The target is free methionine-R-sulfoxide reductase from Bacillota.

Target sequence: MTLEIKGIENLDNKERLDYMVDFGKATIKTEDDMIAMMANITSIIFNVVENLNWAGFYLVKEGELVLGPFQGLPACTRLSEEGVCVAAWKDKKVMRIENVHDFPGHVACDSASNSELVLPILVKDEVIGVLYLDSPSLGRFTSLEEEKFRELVKAMEEELSK

Starting minibinder: DSRSRRRRRRFRRLRREVYRIAQRFLRRQEAINRKELANKPPSERRARLRQLRIQFAQFQQWFLQQLARRRRRRRRRRRQ

In silico complex, binder last:
Amino acid sequence: MTLEIKGIENLDNKERLDYMVDFGKATIKTEDDMIAMMANITSIIFNVVENLNWAGFYLVKEGELVLGPFQGLPACTRLSEEGVCVAAWKDKKVMRIENVHDFPGHVACDSASNSELVLPILVKDEVIGVLYLDSPSLGRFTSLEEEKFRELVKAMEEELSK
Amino acid sequence: DSRSRRRRRRFRRLRREVYRIAQRFLRRQEAINRKELANKPPSERRARLRQLRIQFAQFQQWFLQQLARRRRRRRRRRRQ
């Protein structure tokens, strides 16, 4: 049984981001298994936010990032040495990349990616994973996207820290 | 006994949080649709707002069902 997502076709980008955050927070509050929660969060993001090519999580396991729940085409299953996701993990910082071709050491697991947004997820001051988004458009992710996805990740961090 | 009371309070709190999130979603969408539909015929405005209210009900029902399933799963685990 699935929830239909209808009536959003006329919403602009900000309105879609607000809807995604609300829907995502409801998911966080109603599902307590991390993988099930992340799986539905990626589905919500990918179905509500326009102009994404990939949305998913990578999880920290034994010194590397391992592919978690996602929407899009198959991607690298492990990331450990370089790339935007590894930078977000190691530096504990949101990485917002207007043009991936300008990022030294970019790992091109998604060849259709031109811009990216990566948010680390911290539980008790440790990064447990990252939320990774990309788009075929340059500059797809602005300070607005960063703010709204940070709001979602914060809600997730608060629930997972309990 | 005291653990049961704490579980009931947490469940009610989570239910209220789902309701508040759903209400915030509805209020945002109603405001947006009223503004965008201000120059449309009254029948079109009514149809669009009715559709929105159906979506709100589906949203709320979905997440309340997920919360109820979570509660049943937790009860089963305690009995095993």

Every structure and every change in binding described here is a computed prediction, not a measurement.

The first variant makes F59K and L67I in the binder's second helix, where Phe59 rests against the target's Phe23 and Leu67 against its Thr30. Is the pair predicted to help or harm binding? It harms it, and the starting design remains the parent. No reliable bound structure emerges, though a charged lysine is plausibly a poor partner for an aromatic ring.

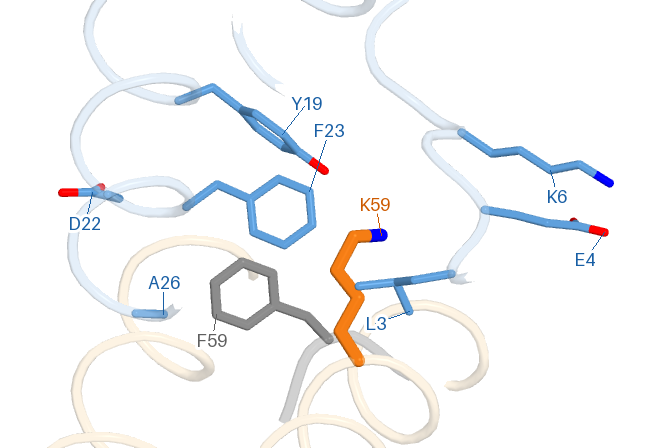
F59K near the target's Leu3, Tyr19 and Phe23, with the old side chain gray, the new one orange and target residues blue. Only one of the repeated predictions is pictured each time, with dashes for its possible hydrogen bonds; only those that persist from model to model count as bonds in the text.

Q29F replaces a first-helix glutamine touching the target's Leu11, while L67S shortens the side chain beside its Thr30. Is this a better predicted binder than the parent? No, a poorer one. Its placement is uncertain, so contacts cannot explain why.

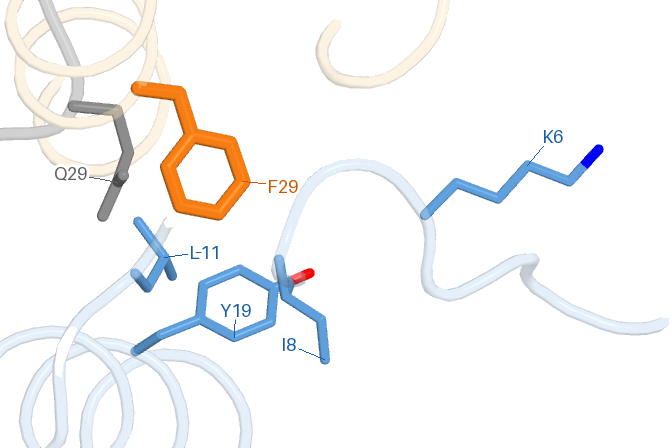
Q29F beside the target's Ile8, Leu11 and Tyr19.

I32N and L67Q swap two hydrophobic residues, lying against the target's Glu15 and Thr30 respectively, for amides. Is the expected effect beneficial, detrimental or neutral? Strongly detrimental. There is again no dependable pose, but polar groups may be costly to bury where hydrocarbon sat.

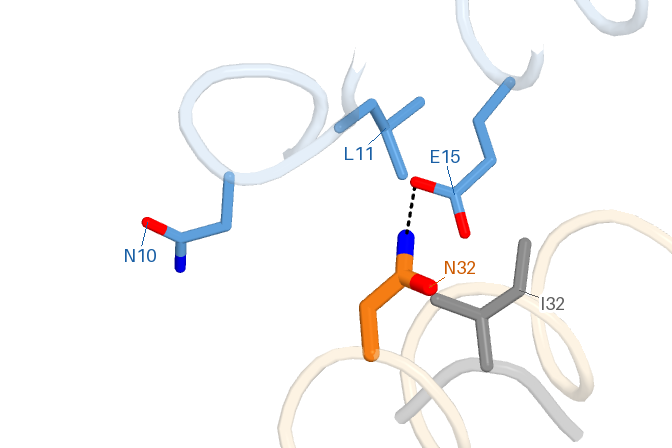
I32N beside the target's Asn10, Leu11 and Glu15.

L14N and F25M alter the first helix, where Leu14 grazes the target's Lys29 and Phe25 meets its Tyr19. Do they do anything to predicted binding? Yes, they strengthen it greatly, and this variant becomes the parent. Asn14 still only grazes Lys29, but Met25 reaches the target's Asp22 and Phe23 as well as Tyr19. Flexible methionine may fit this surface better than a rigid ring, although neither mutation is tested alone. The gain comes even though the binder's Gln29 and Arg70 lose contacts.

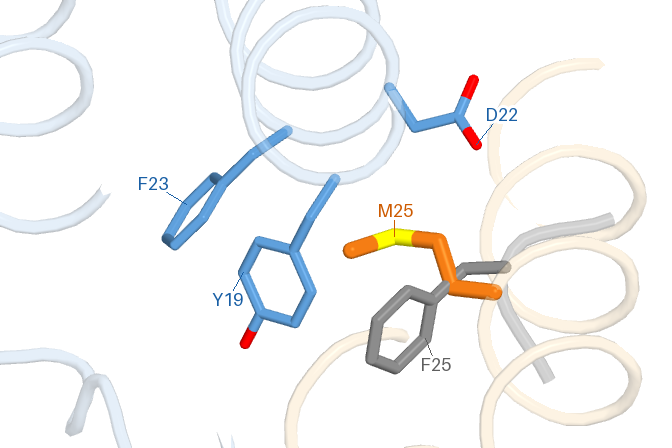
F25M beside the target's Tyr19, Asp22 and Phe23.

In the new parent, Phe63 spans the target's Leu3, Phe23, Ala26, Thr27 and Thr30, while Arg71 has no lasting contact. Are F63L and R71Y predicted to make the binder stickier? No, much less sticky. Leu63 keeps only Ala26, the binder's Phe59 loses its own contact with that residue, and Tyr71 finds no steady partner. In these surroundings leucine seems to leave the patch poorly covered, though R71Y may contribute.

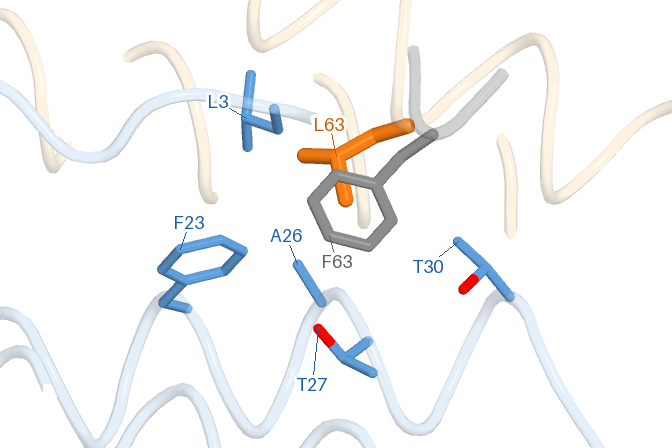
F63L beside the target's Phe23, Ala26, Thr27 and Thr30.

I32V trims the side chain against the target's Leu11 and Glu15, and L67F enlarges the one against its Thr30. How should their modelled effect be rated? Very harmful. Both new residues keep the same partners, and the binder even gains hydrogen bonds elsewhere, so the contacts do not explain the loss.

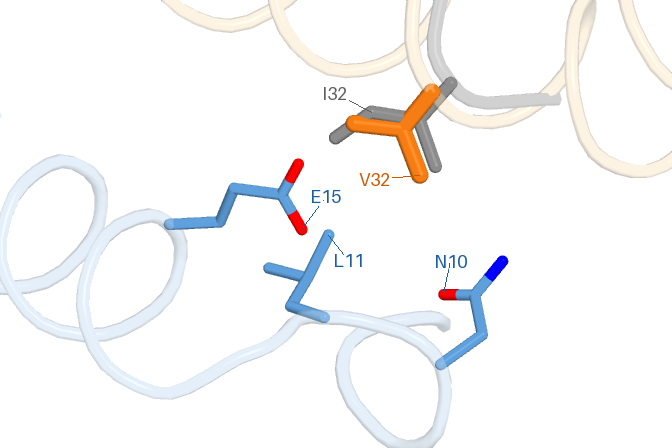
I32V beside the target's Asn10, Leu11 and Glu15.

I32V and L67I revisit those sites, joined by E36R and F59L. Glu36 hydrogen-bonds to the target's Asn10, and Phe59 covers its Leu3, Phe23 and Ala26. Does this set help or harm predicted binding? It harms it badly. Val32 and Ile67 keep their partners, and Arg36 forms salt bridges with the target's Asp12 and Glu15. However, Leu59 misses Ala26 and the binder's Phe63 loses Leu3. The new charge pairs may not compensate for thinner hydrophobic packing.

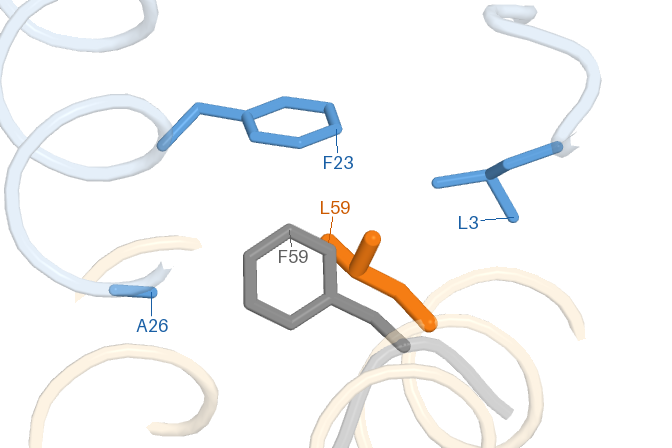
F59L beside the target's Leu3, Phe23 and Ala26.

Next come R28A, F59D, Q66P and L67Y. Arg28 touches the target's Asp18 and pairs with its Asp22, Phe59 covers the patch around its Phe23, and Gln66 and Leu67 lie by its Thr30. Is this variant expected to outdo the parent? No, it is far poorer, with no trustworthy pose. Removing a salt bridge, placing an acid against a hydrophobic patch and putting proline into a helix could each be responsible.

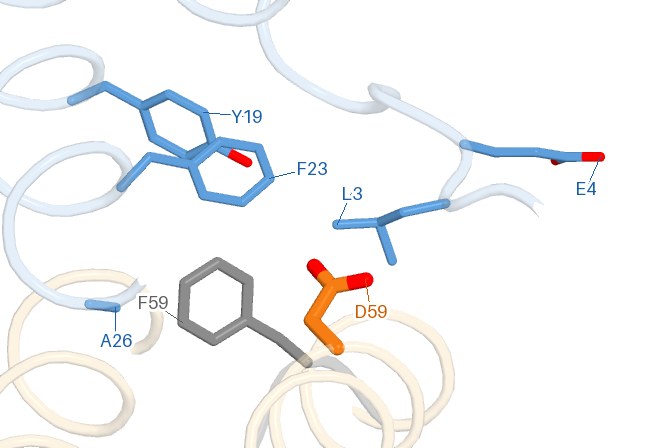
F59D near the target's Leu3, Tyr19, Phe23 and Ala26.

F59L now accompanies S2A, Q29N and Q66A. Besides the ring against the target's Phe23, these replace Ser2, which has no steady partner, Gln29, which skims the target's Gly7, Ile8, Leu11 and Tyr19, and Gln66, which skims its Thr30. Which label fits the prediction: beneficial, detrimental or neutral? Detrimental. Asn29 hydrogen-bonds to the backbone of Gly7, but Leu59 again misses Ala26, and the binder's Phe63 loses the target's Leu3 and Thr27. Looser packing is once more a plausible cause.

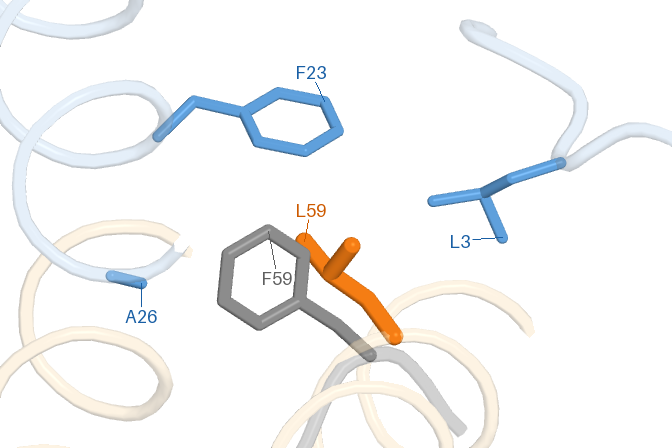
F59L with the target's Leu3, Phe23 and Ala26.

R13K, E17R, R28K and F59R all install positive side chains. In the parent, Arg13 lies near the target's Lys162, Glu17 against its Lys29, Arg28 against its Asp18 and Asp22, and Phe59 over its Leu3, Phe23 and Ala26. Does modelled binding change at all? Yes, it weakens sharply. Lys13 has no lasting contact, Lys28 retains only Asp22, and Arg17 faces Lys29 with a like charge. Arg59 hydrogen-bonds to the target's Tyr19 and Glu4 backbone but gives up Leu3 and Ala26. Repulsion and lost hydrophobic cover probably outweigh the new bonds.

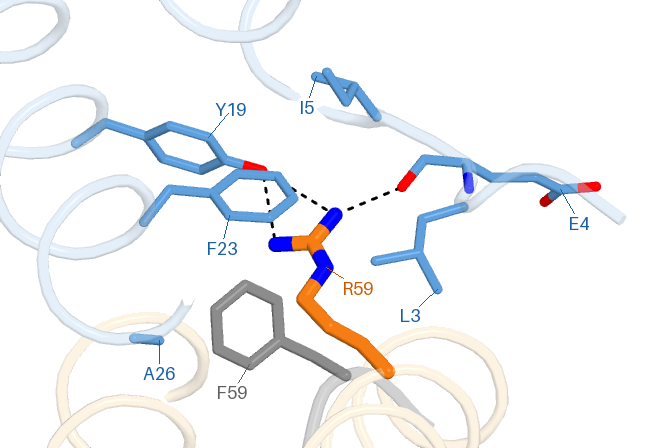
F59R near the target's Leu3, Glu4, Tyr19 and Phe23.

R24K, M25I, F56H and R73L replace a salt-bridge partner of the target's Asp22, the methionine across its Tyr19, Asp22 and Phe23, a ring against its Tyr19, and an arginine brushing its Asp32. Is the result likely to be stickier? No, it is predicted to be less sticky. Lys24 preserves the salt bridge, but Ile25 no longer reaches Phe23, and neither His56 nor Leu73 holds a contact. Reduced cover of the target's aromatic rings may be the cost.

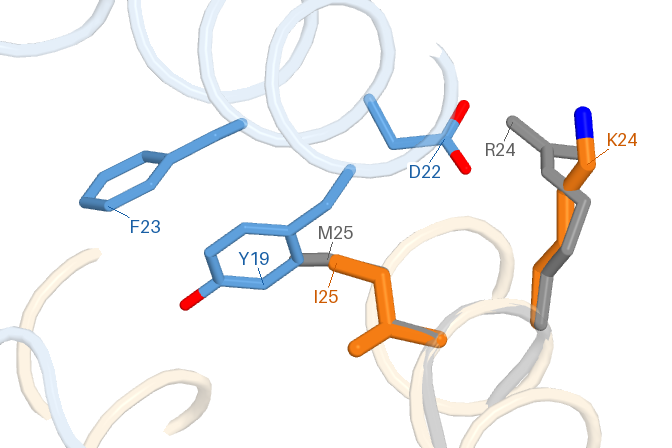
M25I and R24K beside the target's Tyr19, Asp22 and Phe23.

Consider R24Y, F59V, Q66T and R74H. Arg24 and Arg74 form salt bridges with the target's Asp22 and Asp32 respectively, Phe59 covers the patch around its Phe23, and Gln66 brushes its Thr30. How does this combination rate in the prediction? Very harmful. Thr66 settles against Thr30, but Tyr24 offers only packing, His74 only a hydrogen bond, and Val59 reaches only the target's Leu3. Lost charge pairing and a side chain too short for the patch are both likely contributors.

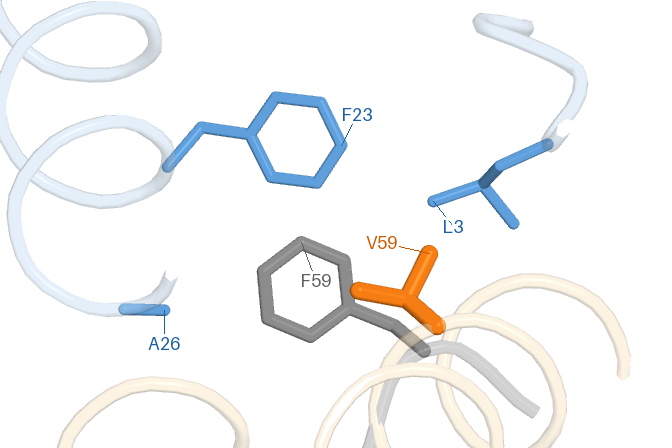
F59V beside the target's Leu3, Phe23 and Ala26.

E17Y changes the acid against the target's Lys29, and F63T the ring stretching from its Leu3 and Phe23 to its Thr30. Are they expected to help or harm binding? They harm it. Tyr17 still leans on Lys29, but Thr63 merely brushes Thr30. The binder's Trp62 and Gln66 pick up contacts nearby, yet threonine is probably too small and polar for this site.

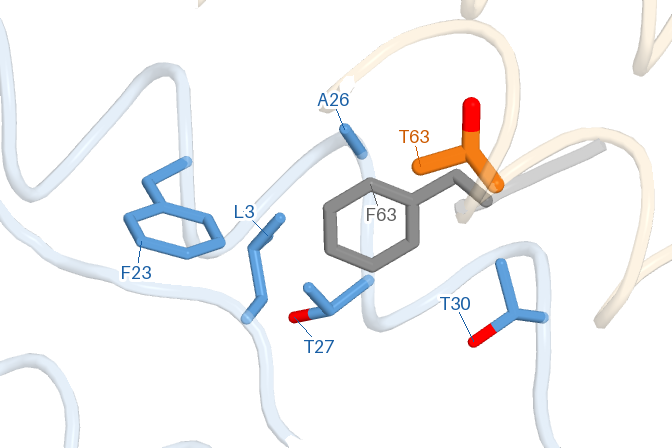
F63T beside the target's Phe23, Ala26, Thr27 and Thr30.

V18H, Q29F, Q66L and R70N mostly alter light contacts: Val18 and Gln66 graze the target's Thr30, Gln29 skims the region around its Leu11, and Arg70 rests on its Asp32. Is this the better predicted binder? No, it is much poorer. Without a credible pose the cause stays open, although both variants carrying Phe29 have now lacked one.

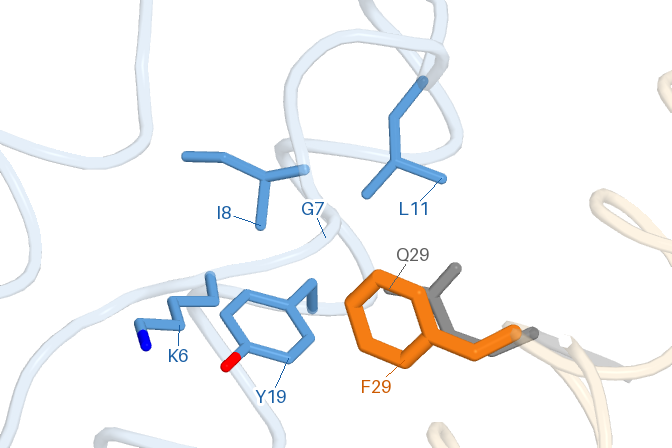
Q29F beside the target's Gly7, Ile8, Leu11 and Tyr19.

E17D, V18I, F59M and F63L change the acid against the target's Lys29, the valine grazing its Thr30, and both rings over its Phe23 and Ala26. Is the predicted effect beneficial, detrimental or neutral? Beneficial, and this variant becomes the parent. Asp17 forms a salt bridge with Lys29, while Ile18 lightly meets Ala26 and Thr30. Met59 touches the target's Leu3, Tyr19 and Phe23, Leu63 covers its Phe23, Ala26 and Thr27, and the binder's Trp62 gains Phe23. Leu63 reaches further here than it did alongside Phe59, which suggests that flexible methionine lets the neighbors repack together. No single mutation can be credited.

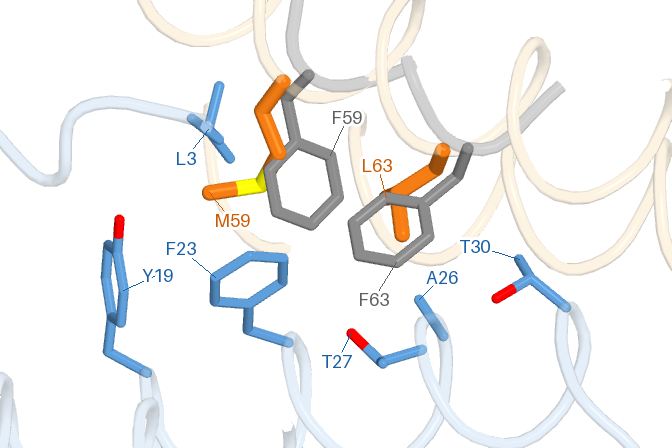
F63L and F59M beside the target's Leu3, Tyr19, Phe23, Ala26 and Thr27.

This is the best design overall, predicted to bind far better than the start through a confidently modelled interface. It carries L14N, E17D, V18I, F25M, F59M and F63L.

Final sequence: DSRSRRRRRRFRRNRRDIYRIAQRMLRRQEAINRKELANKPPSERRARLRQLRIQFAQMQQWLLQQLARRRRRRRRRRRQ

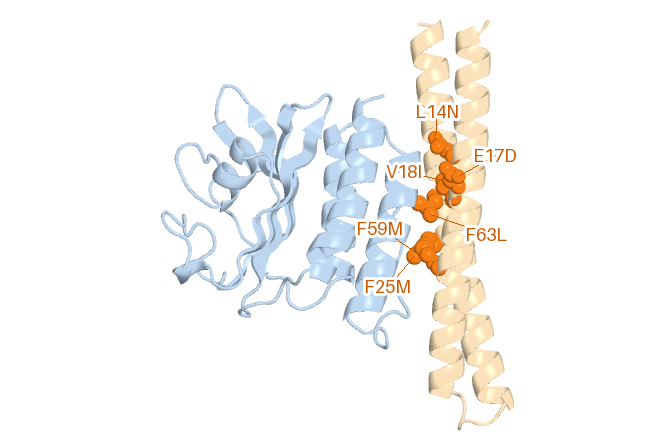
The whole final complex, with the target pale blue, the binder pale orange and side chains that differ from the start as orange spheres.

The predictions favor close hydrophobic cover of the target's Leu3, Tyr19, Phe23, Ala26 and Thr27, supplied by the binder's Ile21, Met25, Phe56, Met59, Trp62 and Leu63. Long, flexible methionine appears to suit positions 25 and 59. Position 63 favors a sizable hydrophobic residue, with leucine's value depending on the accompanying mutations. Ile32 against the target's Leu11 and Glu15, and Leu67 against its Thr30, are worth keeping, since every variant replacing either fares worse.

Around this core, the predictions favor complementary charges: an acid at binder position 17 for the target's Lys29, Arg24 and Arg28 for its Asp22, and Arg70 for its Asp32. They disfavor variants with charged or branched aliphatic residues at 59, a small polar residue at 63, phenylalanine at 29 or a positive charge facing Lys29, although each was tried only alongside other mutations. Extra hydrogen bonds and salt bridges at the edges do not rescue predicted binding in the variants that thin the core.